Side-chain replacements in a minibinder against a LysR family regulator

The site on this target, a LysR family transcriptional regulator from unclassified Spirochaetota (possibly a single domain of it), posed a mixed chemical problem. Aromatic and aliphatic side chains lay beside glycines, which leave the backbone exposed, and among charged residues on the neighboring helices. A binder had to cover the nonpolar surface while finding partners for the polar groups it shielded from water.

Target sequence: MADKSTKGKGTPQVRLHLWIEDEKGVFFGPGRFELLRLIDSLGSLKLAAEKMGISYRAAWGKIKKTEEVVGKELLHKENNKEGYKLTESGILFMKEFKKFYDDVADYASKRAVTMVERLKRPV

Starting binder, 63 residues in three helices: MITLDAYTPAEQKELRKHIAILDKAEEEGKSLEELEAIINRQARIVRKKFGIDSTQLLINAIY

Structure prediction before any mutation:
Amino acid sequence: MADKSTKGKGTPQVRLHLWIEDEKGVFFGPGRFELLRLIDSLGSLKLAAEKMGISYRAAWGKIKKTEEVVGKELLHKENNKEGYKLTESGILFMKEFKKFYDDVADYASKRAVTMVERLKRPV
Amino acid sequence: MITLDAYTPAEQKELRKHIAILDKAEEEGKSLEELEAIINRQARIVRKKFGIDSTQLLINAIY
Repeated sequence: MADKSTKGKGTPQVRLHLWIEDEKGVFFGPGRFELLRLIDSLGSLKLAAEKMGISYRAAWGKIKKTEEVVGKELLHKENNKEGYKLTESGILFMKEFKKFYDDVADYASKRAVTMVERLKRPV
Repeated sequence: MITLDAYTPAEQKELRKHIAILDKAEEEGKSLEELEAIINRQARIVRKKFGIDSTQLLINAIY
């Protein structure tokens, strides 16, 4: 029996561009997620920014915007020589966004299959 | 998700230039609509020069 882990095999593909905003604008999205992921894996905000091609100032500012909105620090600096790392909240928020994104993408893919099947039915 | 590592060194050099332009435009207070217009124009330039799709990488620089 085929399971849903084989999604994308000859089925419609859905591309998503999702971000989260409030009245002050965008505070989280795919780029900020990738930045947190890279900080976690590289142990350095500077290296993460370089991987994405953005400036250190831009990377810092984007995360600080998120922190302001959620009311929690996502980065901490152990000392001036080691750079920023994710806080426990930062790791949790990164994982929660990934879960959110994956859930939405899975639903969208399943719904797209249903839509295509209905379009193929005789009227 | 996509980082610069997905691209050749020559492509990365061009993409860094485009991301820097986006970074400056964002710092100058351009609206999201204006930034997306820049992204679309840059993606067309990169596609013409290298035959690749850079849209998600450029989106990630803003969102």

Every structure and binding outcome here was computed, and nothing was measured. A script chose the replacements, and each design was built on and compared with the baseline, meaning the best design up to that point.

Design 1. I39Y replaced an isoleucine in the binder's second helix that had no steady contact with the target. The predicted verdict was an improved binder, and I39Y entered the baseline. The tyrosine only grazed target H17, but contacts shifted elsewhere. Binder R16 gained a hydrogen bond to the backbone of target E50, and binder D23 and I52 settled against target I54 and R15, respectively. Binder L4 lost its backbone hydrogen bond to target K51 and its packing on M52, and binder I19 left target I54. The benefit may have come from this reseating more than from the ring's own contact.

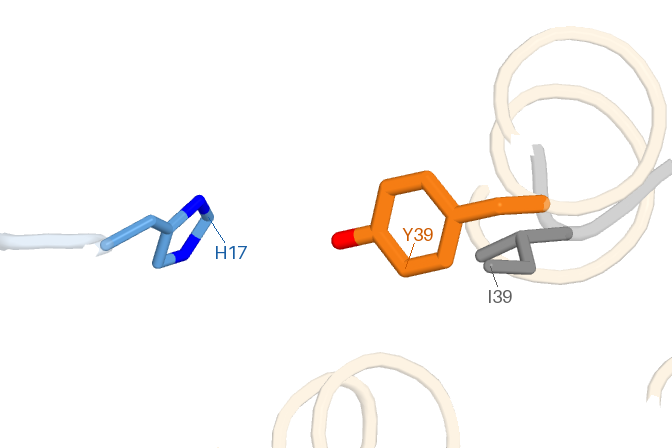
I39Y near target H17, with the old side chain in gray, the new one in orange and target residues in blue. Here and below, any dashes link polar atoms that lie close in one sampled model; only those that persist from model to model count as bonds in the text.

Design 2. I59D put a carboxylate in the binder's third helix, where isoleucine had packed against target H17. Introducing it greatly decreased the predicted affinity, and the baseline stood. No reliable bound arrangement emerged, so there were no new contacts to read. Aspartate is short, charged and costly to strip of water, which plausibly made it a poor cover for the histidine ring.

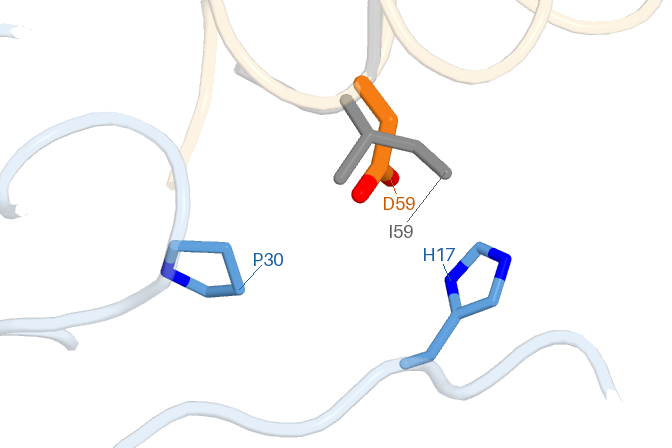
I59D with target H17 and P30.

Design 3. I2T/I59D paired the same aspartate with a threonine in the binder's N-terminal loop. I2 had made no lasting target contact, while I59 had rested on target H17. This variant probably bound far less strongly, according to the prediction, and was dropped. T2 found no steady partner. D59 hydrogen-bonded to target H17, while binder M1 and Y63 both lost their packing on target P30. A polar link to the histidine apparently did not make up for the nonpolar contact given up.

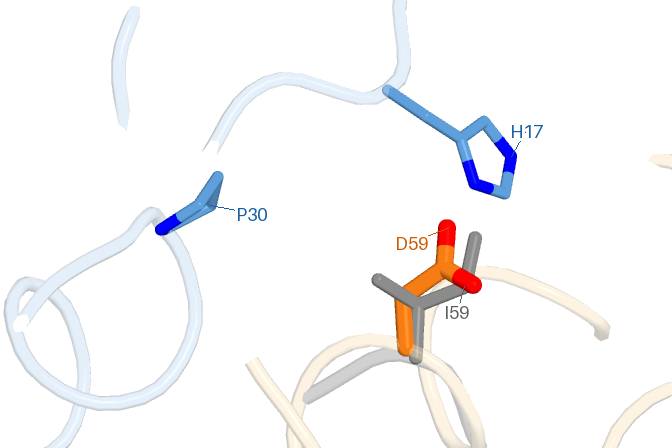
I59D, from the I2T/I59D design, with target H17 and P30.

Design 4. N60F/Y63M changed the binder's C-terminal end. N60 had lain against target G31. Y63 had packed on target W19, V26 and P30, with its backbone hydrogen-bonded to the G29 backbone and to R32. The pair seemed to leave predicted affinity lower and was not kept. F60 covered target P30 and G31, and M63 retained the tyrosine's contacts except for P30. Farther away, binder T3, L4 and I19 gained packing, while binder D23 lost contact with target I54 and the S55 side chain, and binder I52 left target R15. A flexible methionine may have filled the site less well than a flat ring, but the two replacements could not be separated.

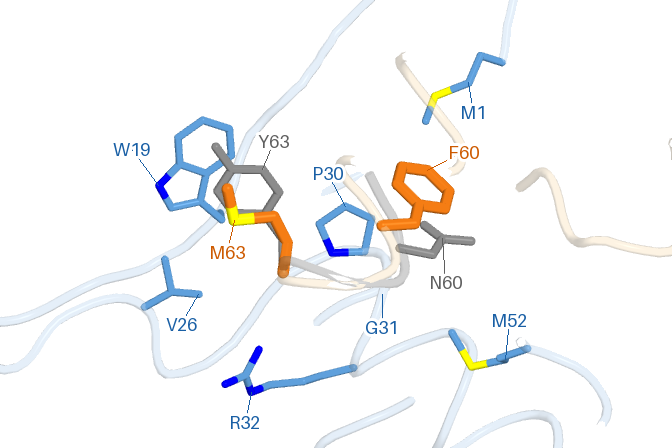
N60F/Y63M with target W19, V26, P30, G31, R32 and M52.

Design 5. D5M/Y63H altered both ends of the binder. D5, in the N-terminal loop, had packed against target K51 and formed a salt bridge with it, and Y63 had occupied the target's W19, V26 and P30 patch. In this binder the pair sharply reduced predicted binding, so the baseline was unchanged. The complex could not be modelled with confidence. Methionine cannot pair with a lysine's charge, and histidine is smaller and more polar than tyrosine, so either change or both could have been responsible.

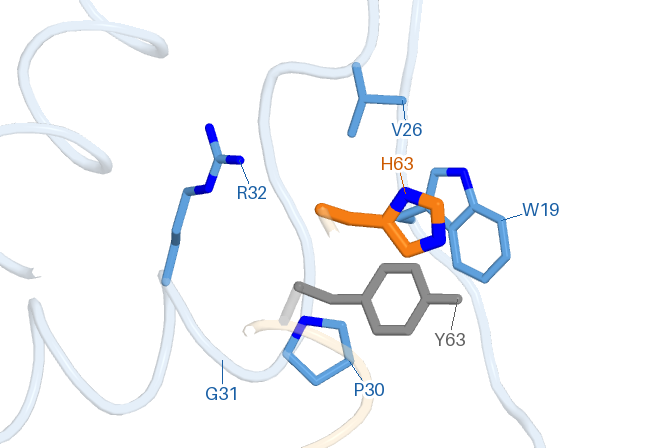
Y63H, from the D5M/Y63H design, with target W19, V26, P30, G31 and R32.

Design 6. L4I/D53P changed two binder loop residues. L4 had brushed target K51, M52 and G53, and D53 had formed a salt bridge with target R15. Against the target, this form was predicted to perform far worse than the baseline and was set aside. I4 packed on target K51, and P53 had no steady contact. Binder M1 and T3 picked up new packing, but the hydrogen bonds from binder R16 to target E50 and from binder D23 to the target S55 side chain disappeared, as did the contact of binder L32 with target V26. Proline removed a charge and restricted the backbone just before the third helix, a plausible cause, though L4I may have contributed.

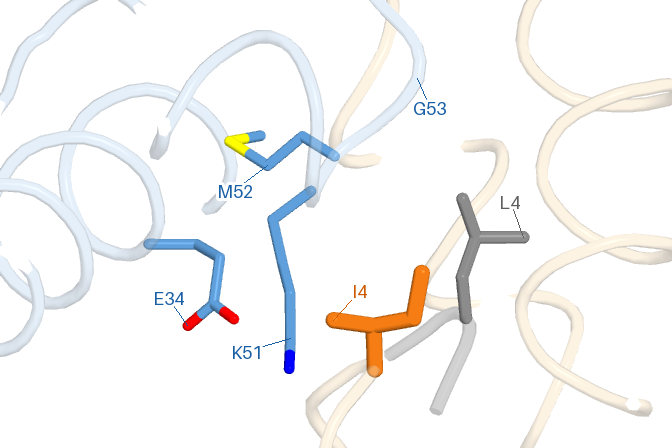
L4I, from the L4I/D53P design, with target E34, K51, M52 and G53.

Design 7. I2T was tried alone, at the binder loop position where isoleucine had lacked a steady partner. The computed verdict was an equivalent binder, and the baseline stayed. T2 just reached target A2. Binder Y63 gained packing on target H17, while binder M1 lost target P30. The neutral result suggested that the aspartate had caused the large loss in design 3.

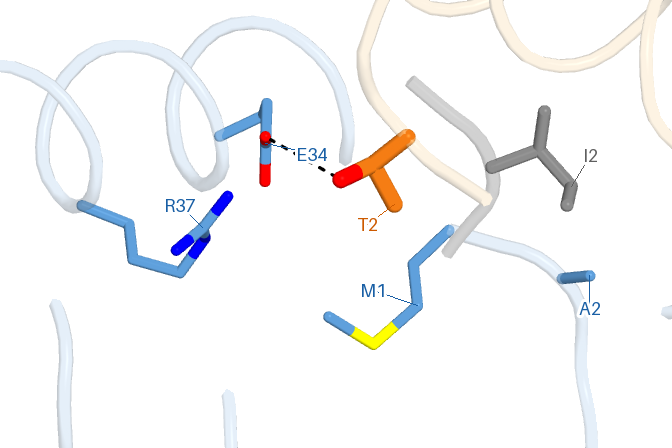
I2T with target M1, A2, E34 and R37.

Design 8. A61E lengthened and charged a residue in the binder's third helix whose backbone had hydrogen-bonded to target K62. Introducing it decreased the predicted affinity by a wide margin, and it was discarded. No trustworthy complex was obtained. A nearby lysine might have seemed a natural partner for glutamate, but the original bond used the main chain. That close approach may have left too little room for a larger, charged side chain.

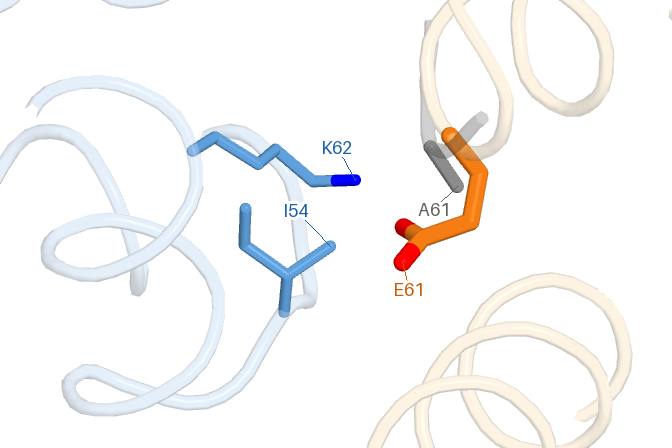
A61E with target I54 and K62.

Design 9. Y63D replaced the binder's terminal tyrosine, which had covered target W19, V26 and P30 and made backbone hydrogen bonds to G29 and R32. The variant probably bound much less strongly, as modelled, and was not retained. Its placement on the target was too uncertain to assign contacts. Aspartate could in principle supply the same backbone bonds, so the likely causes were the missing ring and a charge brought against a nonpolar patch.

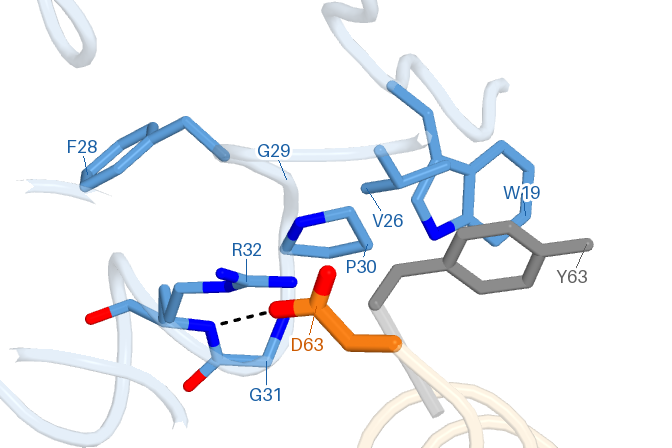
Y63D with target W19, V26, F28, G29, P30, G31 and R32.

Design 10. D5E/I59F changed the binder aspartate that had paired with target K51 and the isoleucine that had packed on target H17. The pair seemed to leave predicted affinity where it was, and the baseline was kept. E5 preserved the salt bridge, though not the packing on the lysine. F59 spread over target H17, W19 and P30, while binder Y63 lost P30. Each replacement kept the chemical character of its position, and the phenylalanine may partly have taken over surface that the tyrosine already covered.

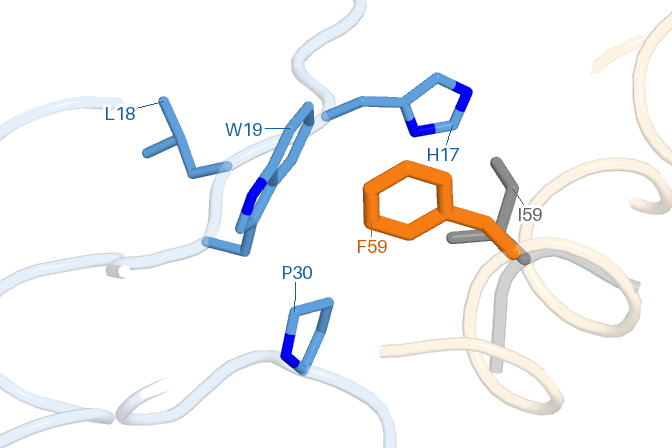
I59F, from the D5E/I59F design, with target H17, L18, W19 and P30.

Design 11. N40D added a negative charge to the binder's second helix, at an asparagine with no steady target contact. In this binder it did not appreciably alter predicted binding and was not carried forward. D40 also stayed clear of the target, and no other contact changed. Away from the interface, a carboxylate could presumably remain hydrated at little cost.

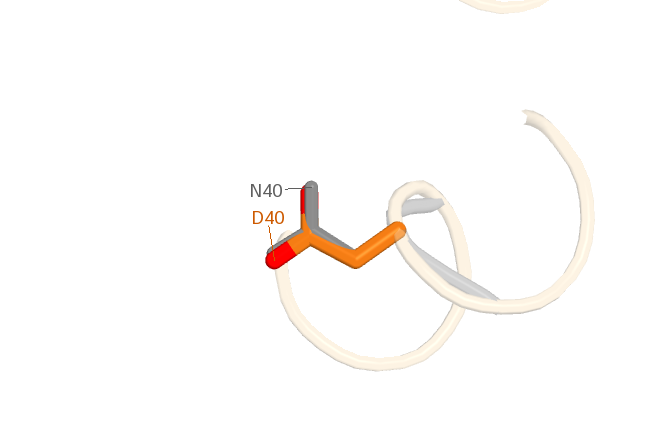
N40D, with no target residue close enough to be drawn.

Design 12. I2T/E36Q combined the loop threonine with removal of a charge from the binder's second helix. I2 had made no steady contact, and E36 had lightly touched target W19. This form was predicted to perform better than the baseline, and both replacements were adopted. T2 grazed target M1, and Q36 still only skimmed W19. Binder L32 lost its packing on target V26, and binder Y63 its backbone bond to target G29, so the contacts did not explain the gain. Since I2T alone had been neutral, E36Q was the likelier contributor, perhaps because a neutral amide sat more comfortably beside the tryptophan.

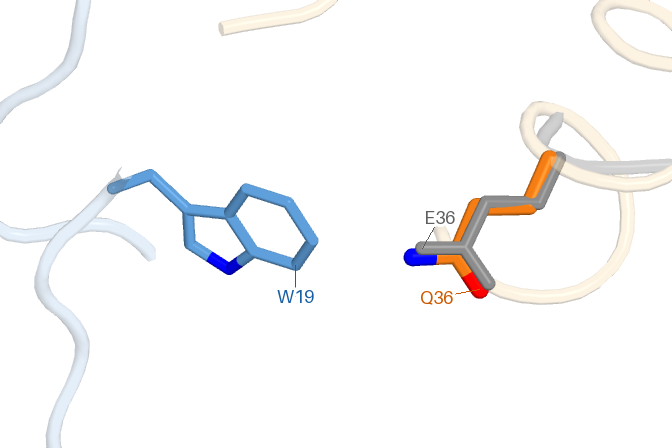
E36Q, from the I2T/E36Q design, with target W19.

Design 13. A10E placed a glutamate in the binder's first helix, where alanine had no regular contact with the target. The predicted verdict was an equivalent binder, and the baseline remained. E10 likewise found no partner. As at position 40, the added charge was probably too far from the target to matter.

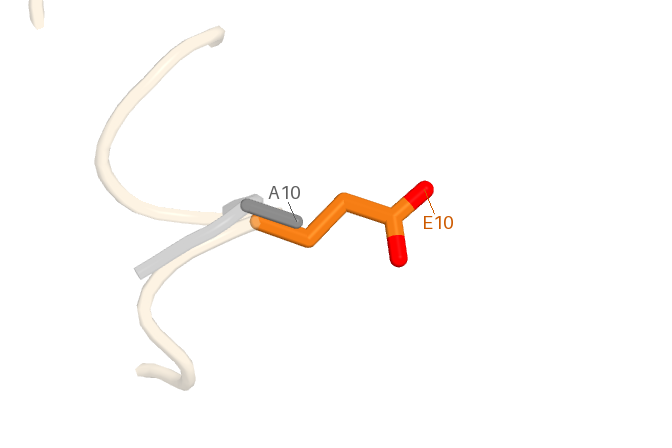
A10E, with no target residue near enough to be shown.

Design 14. D23E/I62L made two conservative changes in the binder. D23, in the first helix, had packed on target I54 and hydrogen-bonded to both the backbone and side chain of S55. I62, in the third helix, had made glancing contact with target R32 and K62. Introducing the pair decreased the predicted affinity, and it was not kept. E23 preserved the aspartate's interactions and also reached target A58, while L62 touched the same residues as lightly as before. These contacts gave no clear reason for the loss.

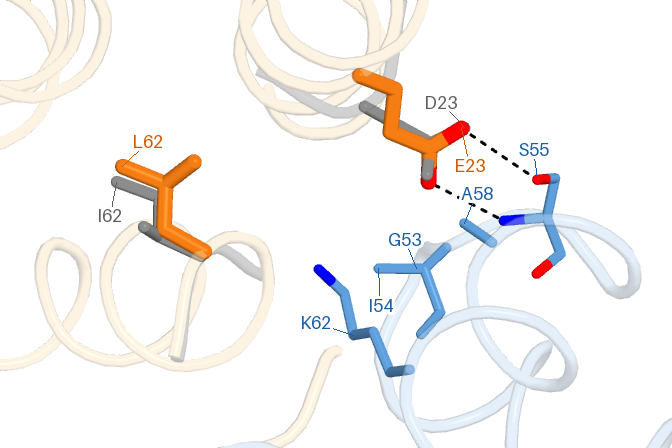
D23E/I62L with target G53, I54, S55, A58 and K62.

Design 15. D23E/V46F again lengthened the binder aspartate that had engaged target I54 and S55, this time with a replacement at V46, a second-helix residue without steady target contact. The variant probably bound far more strongly, by prediction, and became the baseline. E23 again held I54 and S55 and extended to A58, whereas F46 had no steady contact. Binder T2 now packed on and hydrogen-bonded to target E34, and binder T3 packed on target L38. Binder M1 left target P30 and F33, and binder R16 lost its bond to target E50. The phenylalanine may have altered the binder's own packing and so repositioned its N-terminal loop, but neither replacement was tried alone. The contrast with design 14 suggested that the outcome depended on what accompanied D23E.

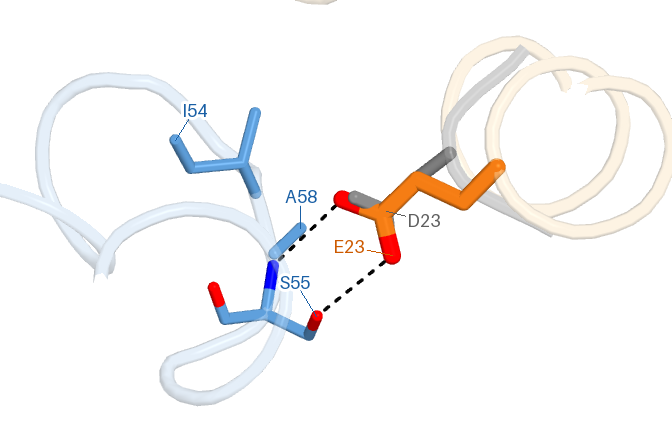
D23E, from the D23E/V46F design, with target I54, S55 and A58.

Design 16. T3W/Y63W placed a tryptophan at each end of the binder. T3 had packed on target L38 and K51. Y63 had covered target H17, W19, V26 and P30, with backbone bonds to G29, present again in this baseline, and R32. The pair seemed to leave predicted affinity much lower and was rejected. The prediction did not settle on a credible complex. Either bulky indole could have crowded a site that a smaller residue already fitted.

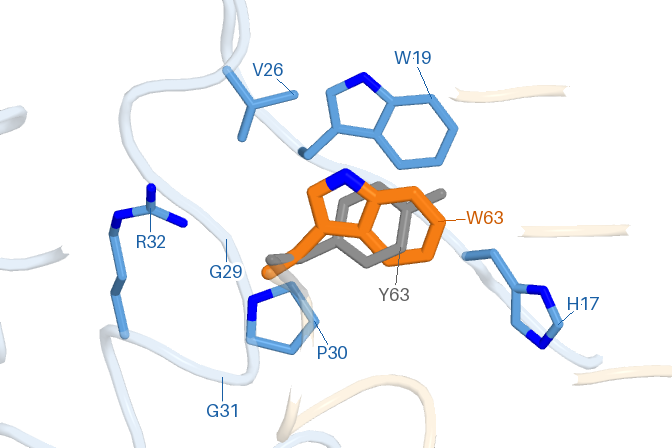
Y63W, from the T3W/Y63W design, with target H17, W19, V26, G29, P30, G31 and R32.

The best overall was design 15, carrying I2T/D23E/E36Q/I39Y/V46F. It was predicted to bind far better than the starting binder, and its interface was modelled with confidence.

Final sequence: MTTLDAYTPAEQKELRKHIAILEKAEEEGKSLEELQAIYNRQARIFRKKFGIDSTQLLINAIY

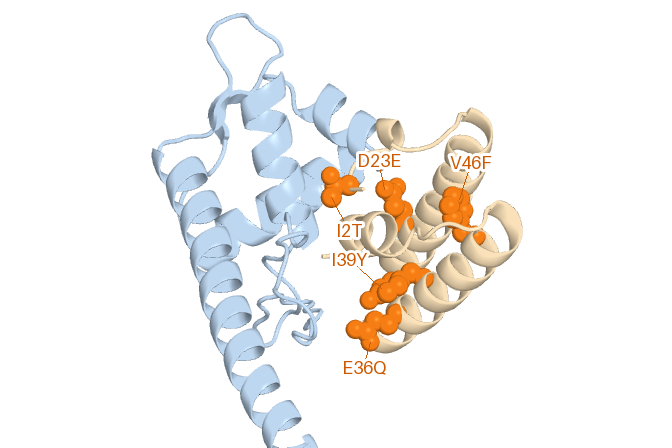
The whole final complex, with the target in pale blue, the binder in pale orange and side chains that differ from the start as orange spheres.

The predictions favored a binder whose C-terminal end covered the target's H17, W19, V26 and P30 patch. Tyrosine at binder position 63 did this while bonding through its backbone to target G29 and R32. Every design that replaced it fared worse, although only Y63D was tested alone. Position 59 suited a nonpolar side chain against target H17, either isoleucine or, alongside D5E, phenylalanine. Alanine was preferred to glutamate at 61, where the backbone, like that of I62, bonded to target K62.

Elsewhere, the favored design used acidic residues with definite partners: binder position 5 with target K51, 23 with S55, and 26 with K62. Binder T2 and T3 met target E34 and L38, L4 bonded to the target K51 backbone, and I19 and L32 packed on target I54 and W19, respectively. Y39, Q36 and F46 belonged to improved designs despite little or no direct contact, the last two only in combinations. Added negative charge was tolerated at binder positions 10 and 40, but the predictions argued against it at 59, 61 and 63. Less certainly, since these came in pairs, they also discouraged removing the acids at 5 and 53, leucine at 62, and tryptophans at 3 and 63.